# Nanobody variants against a Bacteroidales DUF3791 domain-containing protein

Target sequence: MNEQIDIPAELYEDEVVCFFADRYHTSTENVVRCFLVQDGICPEQENEPITFRLEDNEMEIMRGLIYGSHS

Starting nanobody (numbered sequentially along the chain): QVQLVESGGGLVQAEGSLRLSCLVSGDTSDIFFTGWYRQAPGKQREFVARILLGTDIKYADSVRGRFTISKDNSKKTLYLQMGSLQPEDTAVYYCRLVNPRNYWGQGTQVTVSS

The two are predicted to dock like this:
Amino acid sequence: MNEQIDIPAELYEDEVVCFFADRYHTSTENVVRCFLVQDGICPEQENEPITFRLEDNEMEIMRGLIYGSHS
Amino acid sequence: QVQLVESGGGLVQAEGSLRLSCLVSGDTSDIFFTGWYRQAPGKQREFVARILLGTDIKYADSVRGRFTISKDNSKKTLYLQMGSLQPEDTAVYYCRLVNPRNYWGQGTQVTVSS
Repeated sequence: MNEQIDIPAELYEDEVVCFFADRYHTSTENVVRCFLVQDGICPEQENEPITFRLEDNEMEIMRGLIYGSHS
Repeated sequence: QVQLVESGGGLVQAEGSLRLSCLVSGDTSDIFFTGWYRQAPGKQREFVARILLGTDIKYADSVRGRFTISKDNSKKTLYLQMGSLQPEDTAVYYCRLVNPRNYWGQGTQVTVSS
């Protein structure tokens, strides 16, 4: 099942995450899910396949948003 | 590494203007996102304005027409020109940059008196 990763609720409305959602014609929830699958944190669910892939620079941005501390 | 330093805040009367600056020090290549957010006492930090991919500008509805975001790449500075200020604009204003790491400044206080 899913690992316990604390995704900040505000991330789903983050302007950068919204931009990725628009770019891939999907939801911010799916952008975060795609990240978690590509980063090896969550397995892809067969009933919810991922139809796009984040590029390496986009993955790095997402890592900073999800794992970066607020300063 | 990147550091962001906001300046230009202060006390201003309603209907006044202020210009905020965000000086970016460090590596300014590969900037994806620059923007301004604000946080009023007791409220969540909220989006104000941003530039994506160097040219794609967006404003929050509450500031559209009154605030203007801009940048000067030669001075490594992001600006927020704030006009027609109202007491509701009172907040700490933060600069944000993503390159791809996510950076925030320490904030600058803007206080609008009635």

All structures and binding outcomes here are computer predictions, not measurements.

## 1. F32M, K58A, N102S

The variant carrying F32M, K58A and N102S was a poorer predicted binder than the parent sequence. In the parent nanobody, F32 in CDR1 lay against target V16, F19, F20 and I61, K58 in CDR2 formed a salt bridge with target E15, and N102 in CDR3 touched target L65. An aromatic ring and a positive charge were removed together, and no reliable pose emerged to separate their effects.

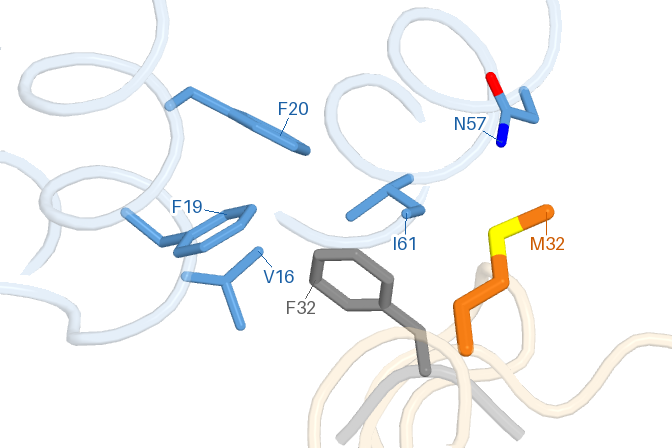
F32M near target V16, F19, F20 and I61, with the old side chain gray, the new one orange and target residues blue. Dashes in these pictures mark polar contacts in a single prediction; the text counts only contacts that most of the models share.

## 2. R50H, N102L

The calculation disfavored R50H with N102L. Nanobody R50 in CDR2 had also paired with target E15, a role that the shorter, mostly neutral histidine would probably fill poorly. Leucine could in principle suit target L65, but the complex was too uncertain to show this.

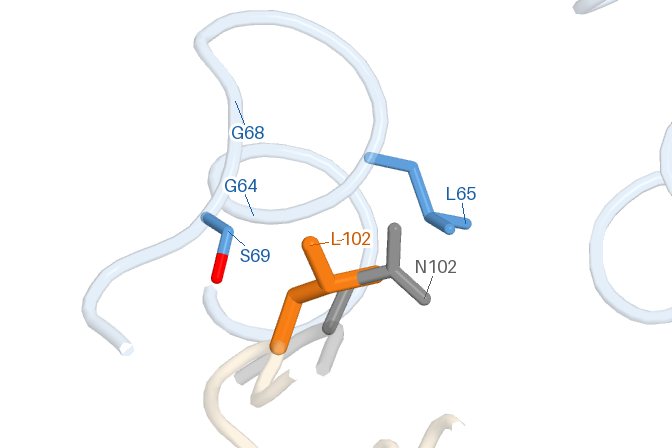
N102L near target G64 and L65.

## 3. F33V, N102W

F33V with N102W gave a much poorer predicted binder, with no dependable placement on the target. Nanobody F33 in CDR1 had rested on target E15 and V16. Valine may have been too short to reach them, or tryptophan too bulky beside target L65.

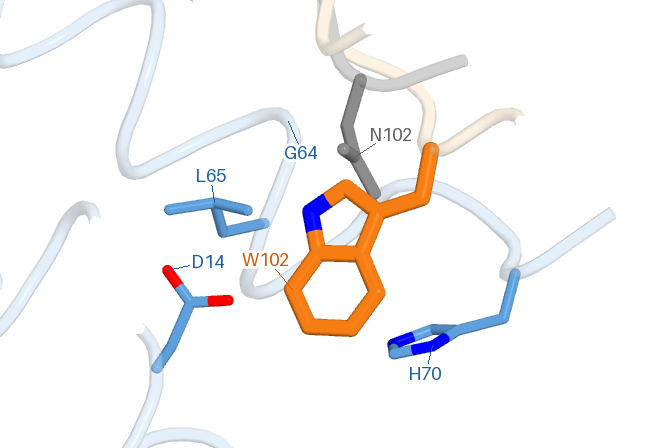
N102W near target D14, G64, L65 and H70.

## 4. F32V, F33I, P100Q

Together, F32V, F33I and P100Q were disfavored by the calculation. Both CDR1 rings became smaller branched side chains, and the CDR3 proline that had met target E60 and I61 became polar. Reduced hydrophobic coverage was a plausible cause, although the new contacts could not be established.

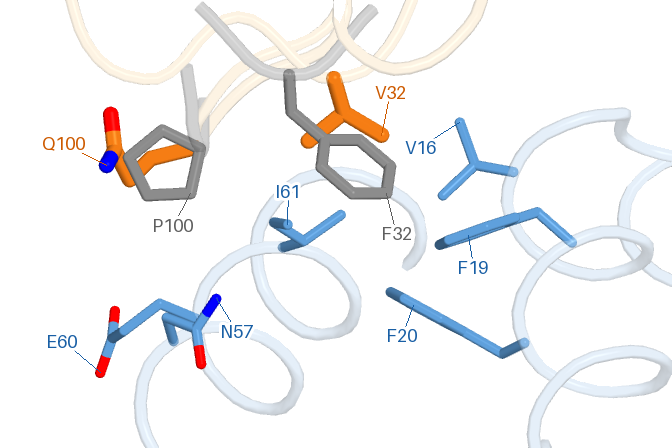
F32V and P100Q near target V16, F19, F20, E60 and I61.

## 5. F33M

F33M alone left predicted binding essentially unchanged, and the parent sequence was kept. Methionine retained the contact with target V16 but not that with E15, suggesting that a flexible nonpolar chain could stand in for this ring.

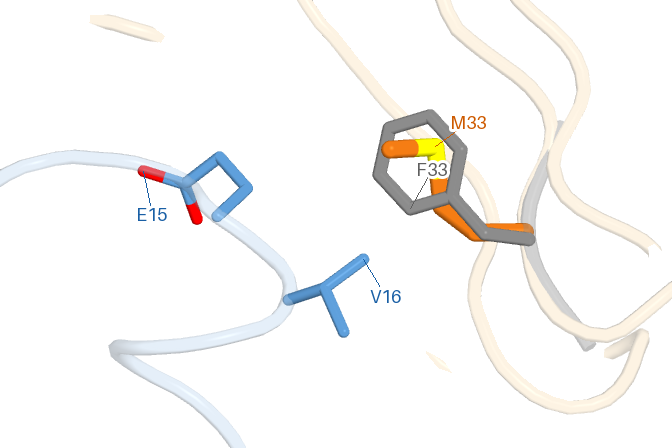
F33M beside target E15 and V16.

## 6. F33K, L53Y

The calculation strongly disfavored F33K with L53Y, and the binding mode was unresolved. Lysine might have paired with target E15, but it also brought charge to a position next to nonpolar target V16. Tyrosine enlarged a CDR2 residue that had leaned on target F19, so either mutation could have been responsible.

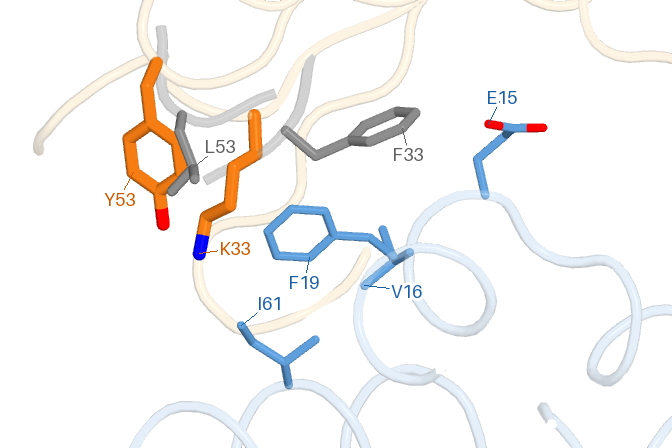
F33K and L53Y, overlaid on the parent pose, with target E15, V16, F19 and I61.

## 7. F33Y

With F33Y, the calculation showed no clear preference, so the parent sequence stayed. Tyrosine kept the packing on target E15 and V16 and added a hydrogen bond to E15. However, nanobody F32, L53 and K58 lost their packing on target V16, F19 and E15, respectively, which may have offset the new bond.

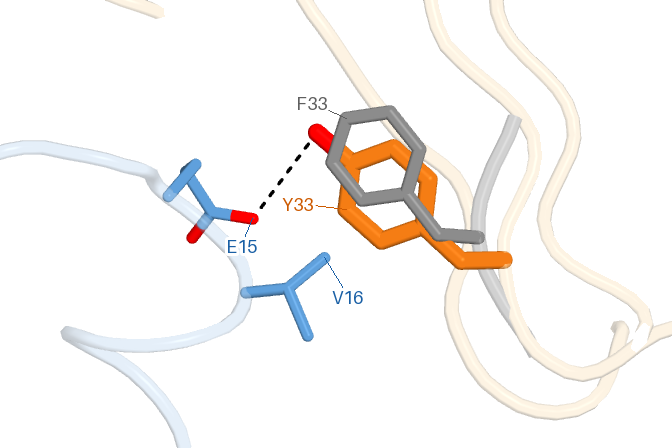
F33Y beside target E15 and V16.

## 8. F32L, K58H

Combining F32L and K58H produced a far poorer predicted binder that could not be positioned reliably. Leucine kept hydrophobicity but lacked a flat ring to set against target F19 and F20, while histidine was unlikely to preserve the salt bridge to target E15.

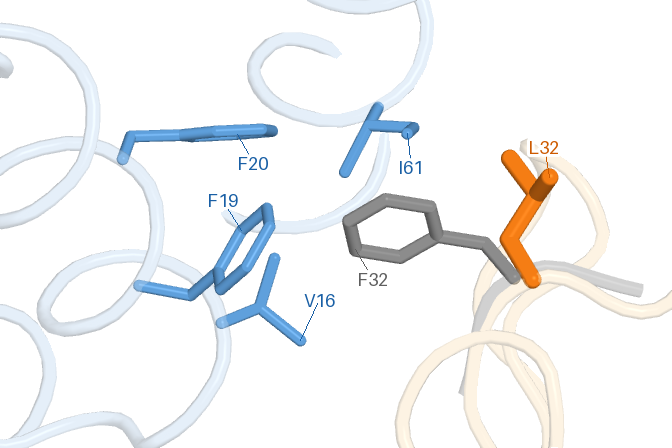
F32L, overlaid on the parent pose, with target V16, F19, F20 and I61.

## 9. D30N, R101G

D30N with R101G was favored by the calculation and became the parent sequence. Neither nanobody residue had made a persistent target contact. Afterward, N30 in CDR1 still made none, and G101 in CDR3 only grazed target H70. The contacts did not explain the gain, though added CDR3 flexibility may have contributed.

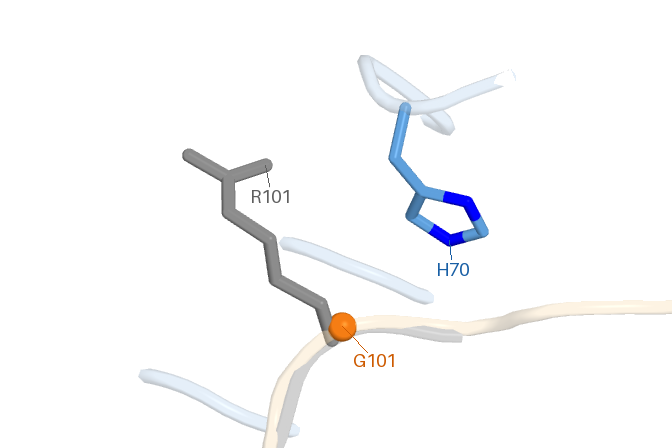
R101G near target H70.

## 10. R96Y

R96Y alone made the nanobody a much poorer predicted binder, without a credible pose. R96 in CDR3 had formed a salt bridge with target D14, a loop residue. Tyrosine has neither the charge nor the flexibility of arginine, so the result pointed to this ion pair as an important anchor.

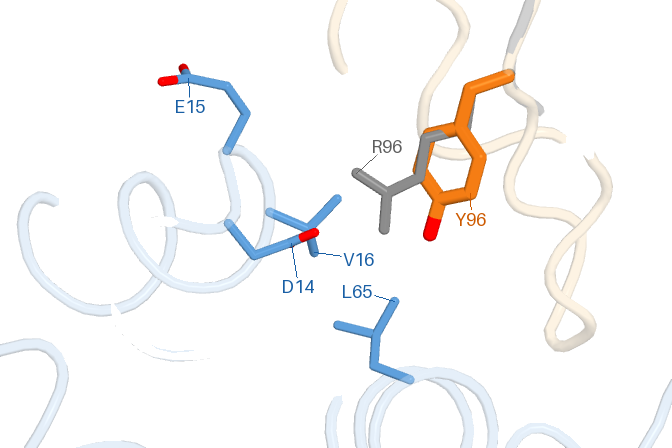
R96Y, overlaid on the parent pose, with target D14, E15, V16 and L65.

## 11. G101Y, Y103W

The CDR3 pair G101Y and Y103W was disfavored by the calculation. In the parent sequence, Y103 lay against target H70 and G101 brushed it. W103 instead only skimmed target S71, and Y101 found no lasting partner, so the larger side chains apparently cost packing.

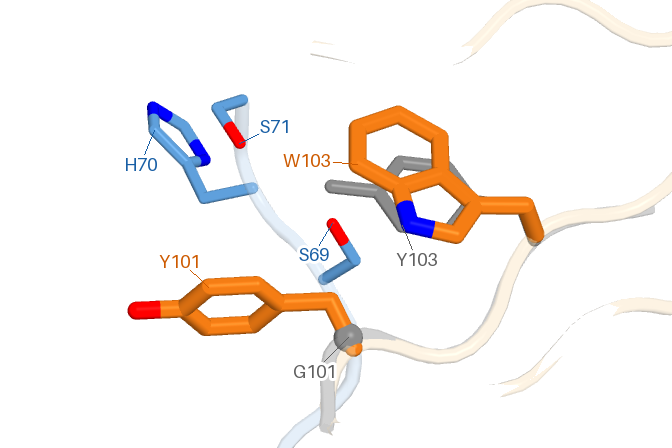
G101Y and Y103W near target S69, H70 and S71.

## 12. F32Y, R96Y

A far poorer predicted binder resulted from F32Y with R96Y, and its placement was uncertain. The mutations put a hydroxyl on the ring facing the target's hydrophobic patch and again removed the charge paired with target D14. Because R96Y alone had been strongly disfavored, little could be concluded about F32Y.

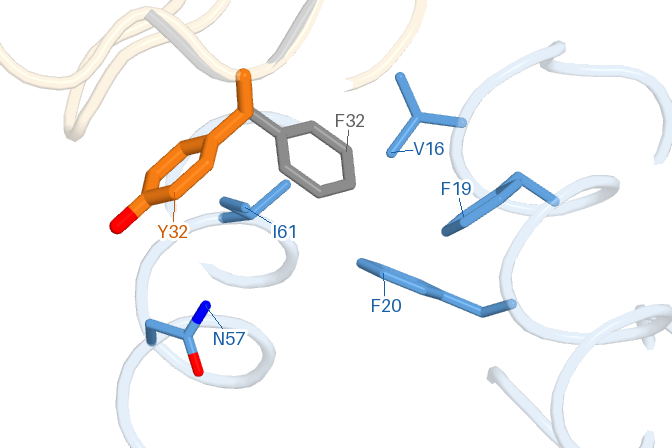
F32Y, overlaid on the parent pose, with target V16, F19, F20 and I61.

## 13. F32N, K58I

F32N with K58I was heavily disfavored by the calculation, which gave no trustworthy pose. A small polar amide now replaced the ring on target V16, F19, F20 and I61, and a hydrocarbon replaced the charge at target E15. Both looked chemically mismatched, but neither was tested alone.

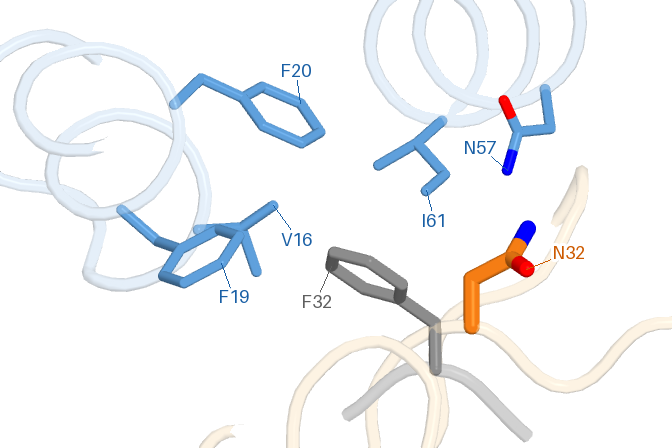
F32N near target V16, F19, F20 and I61.

## 14. P100G

P100G was neither favored nor disfavored, and the parent sequence was retained. Proline had packed against target E60 and I61, whereas glycine made only glancing contact with these and target G64. The proline ring therefore seemed dispensable.

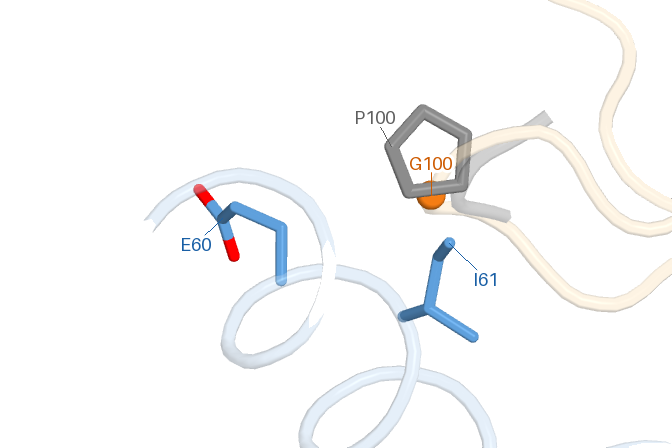
P100G beside target E60 and I61.

## 15. G101H, Y103N

The variant with G101H and Y103N was a much poorer predicted binder. N103 did not sustain the packing that tyrosine had made on target H70, and H101 merely brushed target S69. As in variant 11, the decline could have reflected loss of that packing, loss of glycine's backbone freedom, or both.

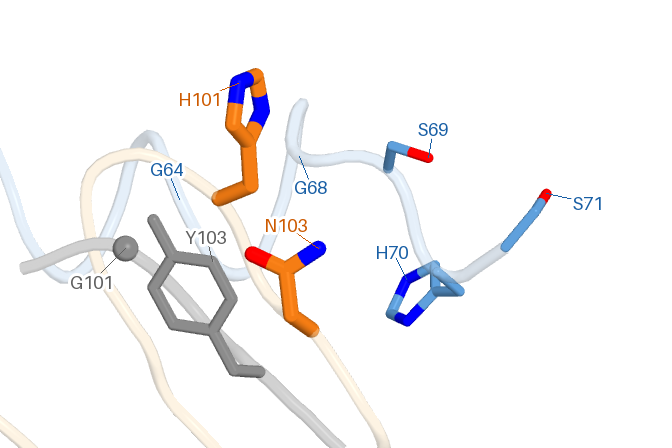
G101H and Y103N near target S69, H70 and S71.

## 16. L52I

L52I yielded a better predicted binder and was carried forward in the parent sequence. This CDR2 position packed on target F19 both before and after, so no new partner accounted for the improvement. Isoleucine, which branches closer to the backbone, may have fitted the ring more closely or steadied the loop.

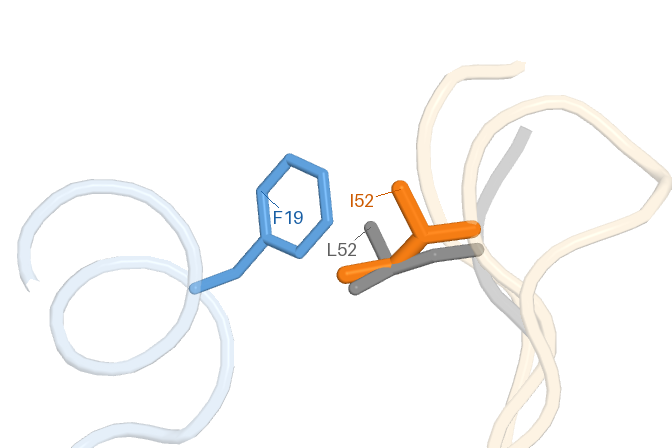
L52I beside target F19.

## 17. I52D, V98L, Y103N

The calculation strongly disfavored I52D, V98L and Y103N together and found no reliable binding mode. Aspartate put a charge where isoleucine had covered target F19, leucine enlarged a CDR3 residue that had met target I61, and asparagine removed the ring lying on target H70. Any of these could have contributed.

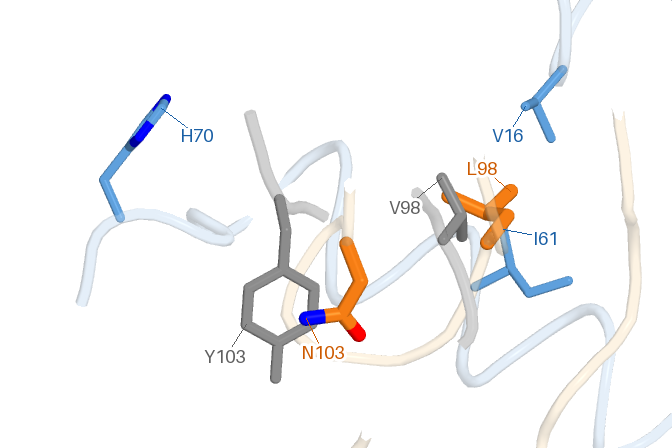
V98L and Y103N near target V16, I61 and H70.

## 18. F33M, L53E, P100G

The combination of F33M, L53E and P100G was a better predicted binder and became the parent sequence. Nanobody L53 had by now no persistent target contact, whereas E53 packed on target F19 and formed a salt bridge with target R23. Nanobody D56 also gained contact with target F19. M33 retained only target V16, G100 lightly touched target E60, I61 and G64, and nanobody V98 lost contact with target I61.

F33M and P100G had each been neutral in earlier parent sequences, making the new ion pair the likeliest explanation, although L53E was never tested alone.

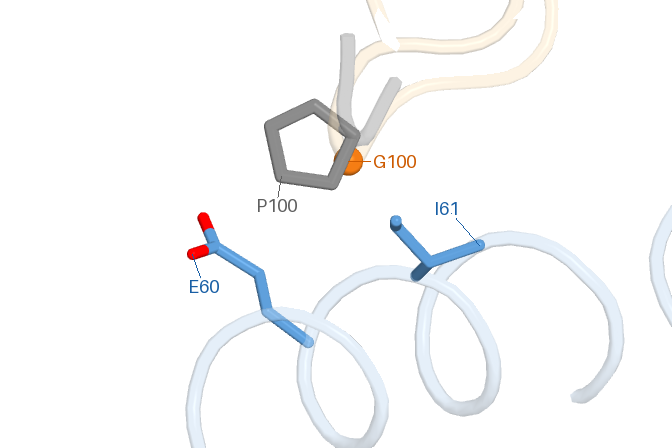
P100G beside target E60 and I61.

## 19. T28S, I31V, T34M

T28S, I31V and T34M together made no appreciable difference to predicted binding and were not retained. None of these CDR1 positions held a steady target contact before or after. Nanobody E53 lost its packing on target F19 without evident cost.

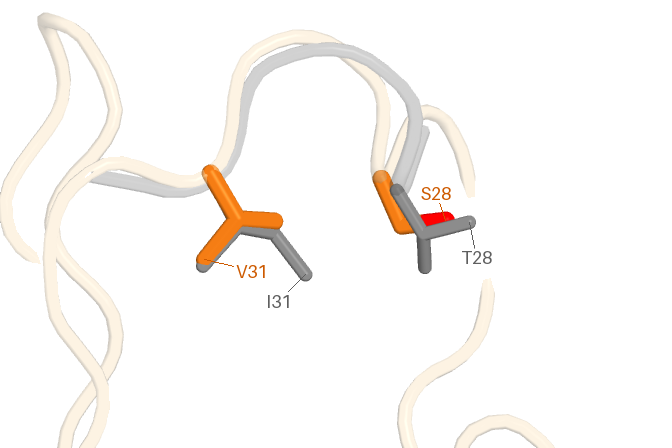
T28S and I31V, with no target residue close enough to be drawn.

## Final design and target preferences

Variant 18 was the best design. Carrying D30N, F33M, L52I, L53E, P100G and R101G, it was a far better predicted binder than the starting nanobody and had a confidently modelled interface.

Final sequence: QVQLVESGGGLVQAEGSLRLSCLVSGDTSNIFMTGWYRQAPGKQREFVARIIEGTDIKYADSVRGRFTISKDNSKKTLYLQMGSLQPEDTAVYYCRLVNGGNYWGQGTQVTVSS

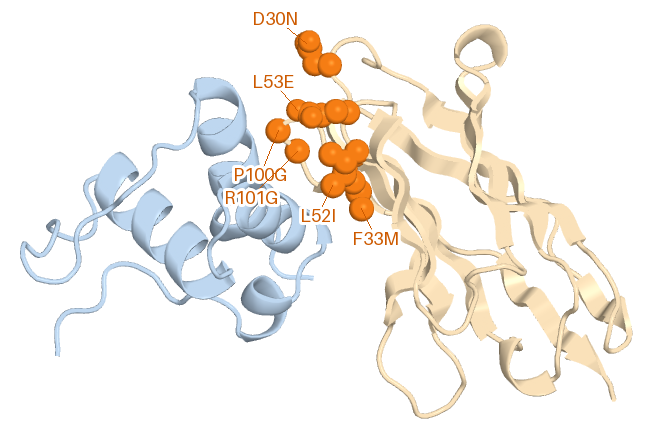
The final complex, with the target pale blue, the nanobody pale orange and side chains that differ from the start as orange spheres.

The predictions favored nonpolar coverage of the target's helical patch of V16, F19, F20 and I61. Nanobody F32 spanned it, supported by I52 on target F19 and by M33 and V98 on target V16. Isoleucine was preferred to leucine at position 52, and position 33 accepted phenylalanine, methionine or tyrosine. Every variant replacing F32 was disfavored, though each carried other mutations.

Around this patch, the calculation favored complementary charges: nanobody R96 for target D14, R50 and K58 for target E15, and probably E53 for target R23. Single-mutation evidence existed only for R96. Nanobody F47, in the framework, added packing on target E15, as did D56 on target F19 and N102 on target L65.

The results argued against removing the positive charges, placing small or polar residues on the hydrophobic patch, or replacing G101 and Y103 together. An added hydrogen bond was not enough to improve predicted binding when neighboring contacts were lost.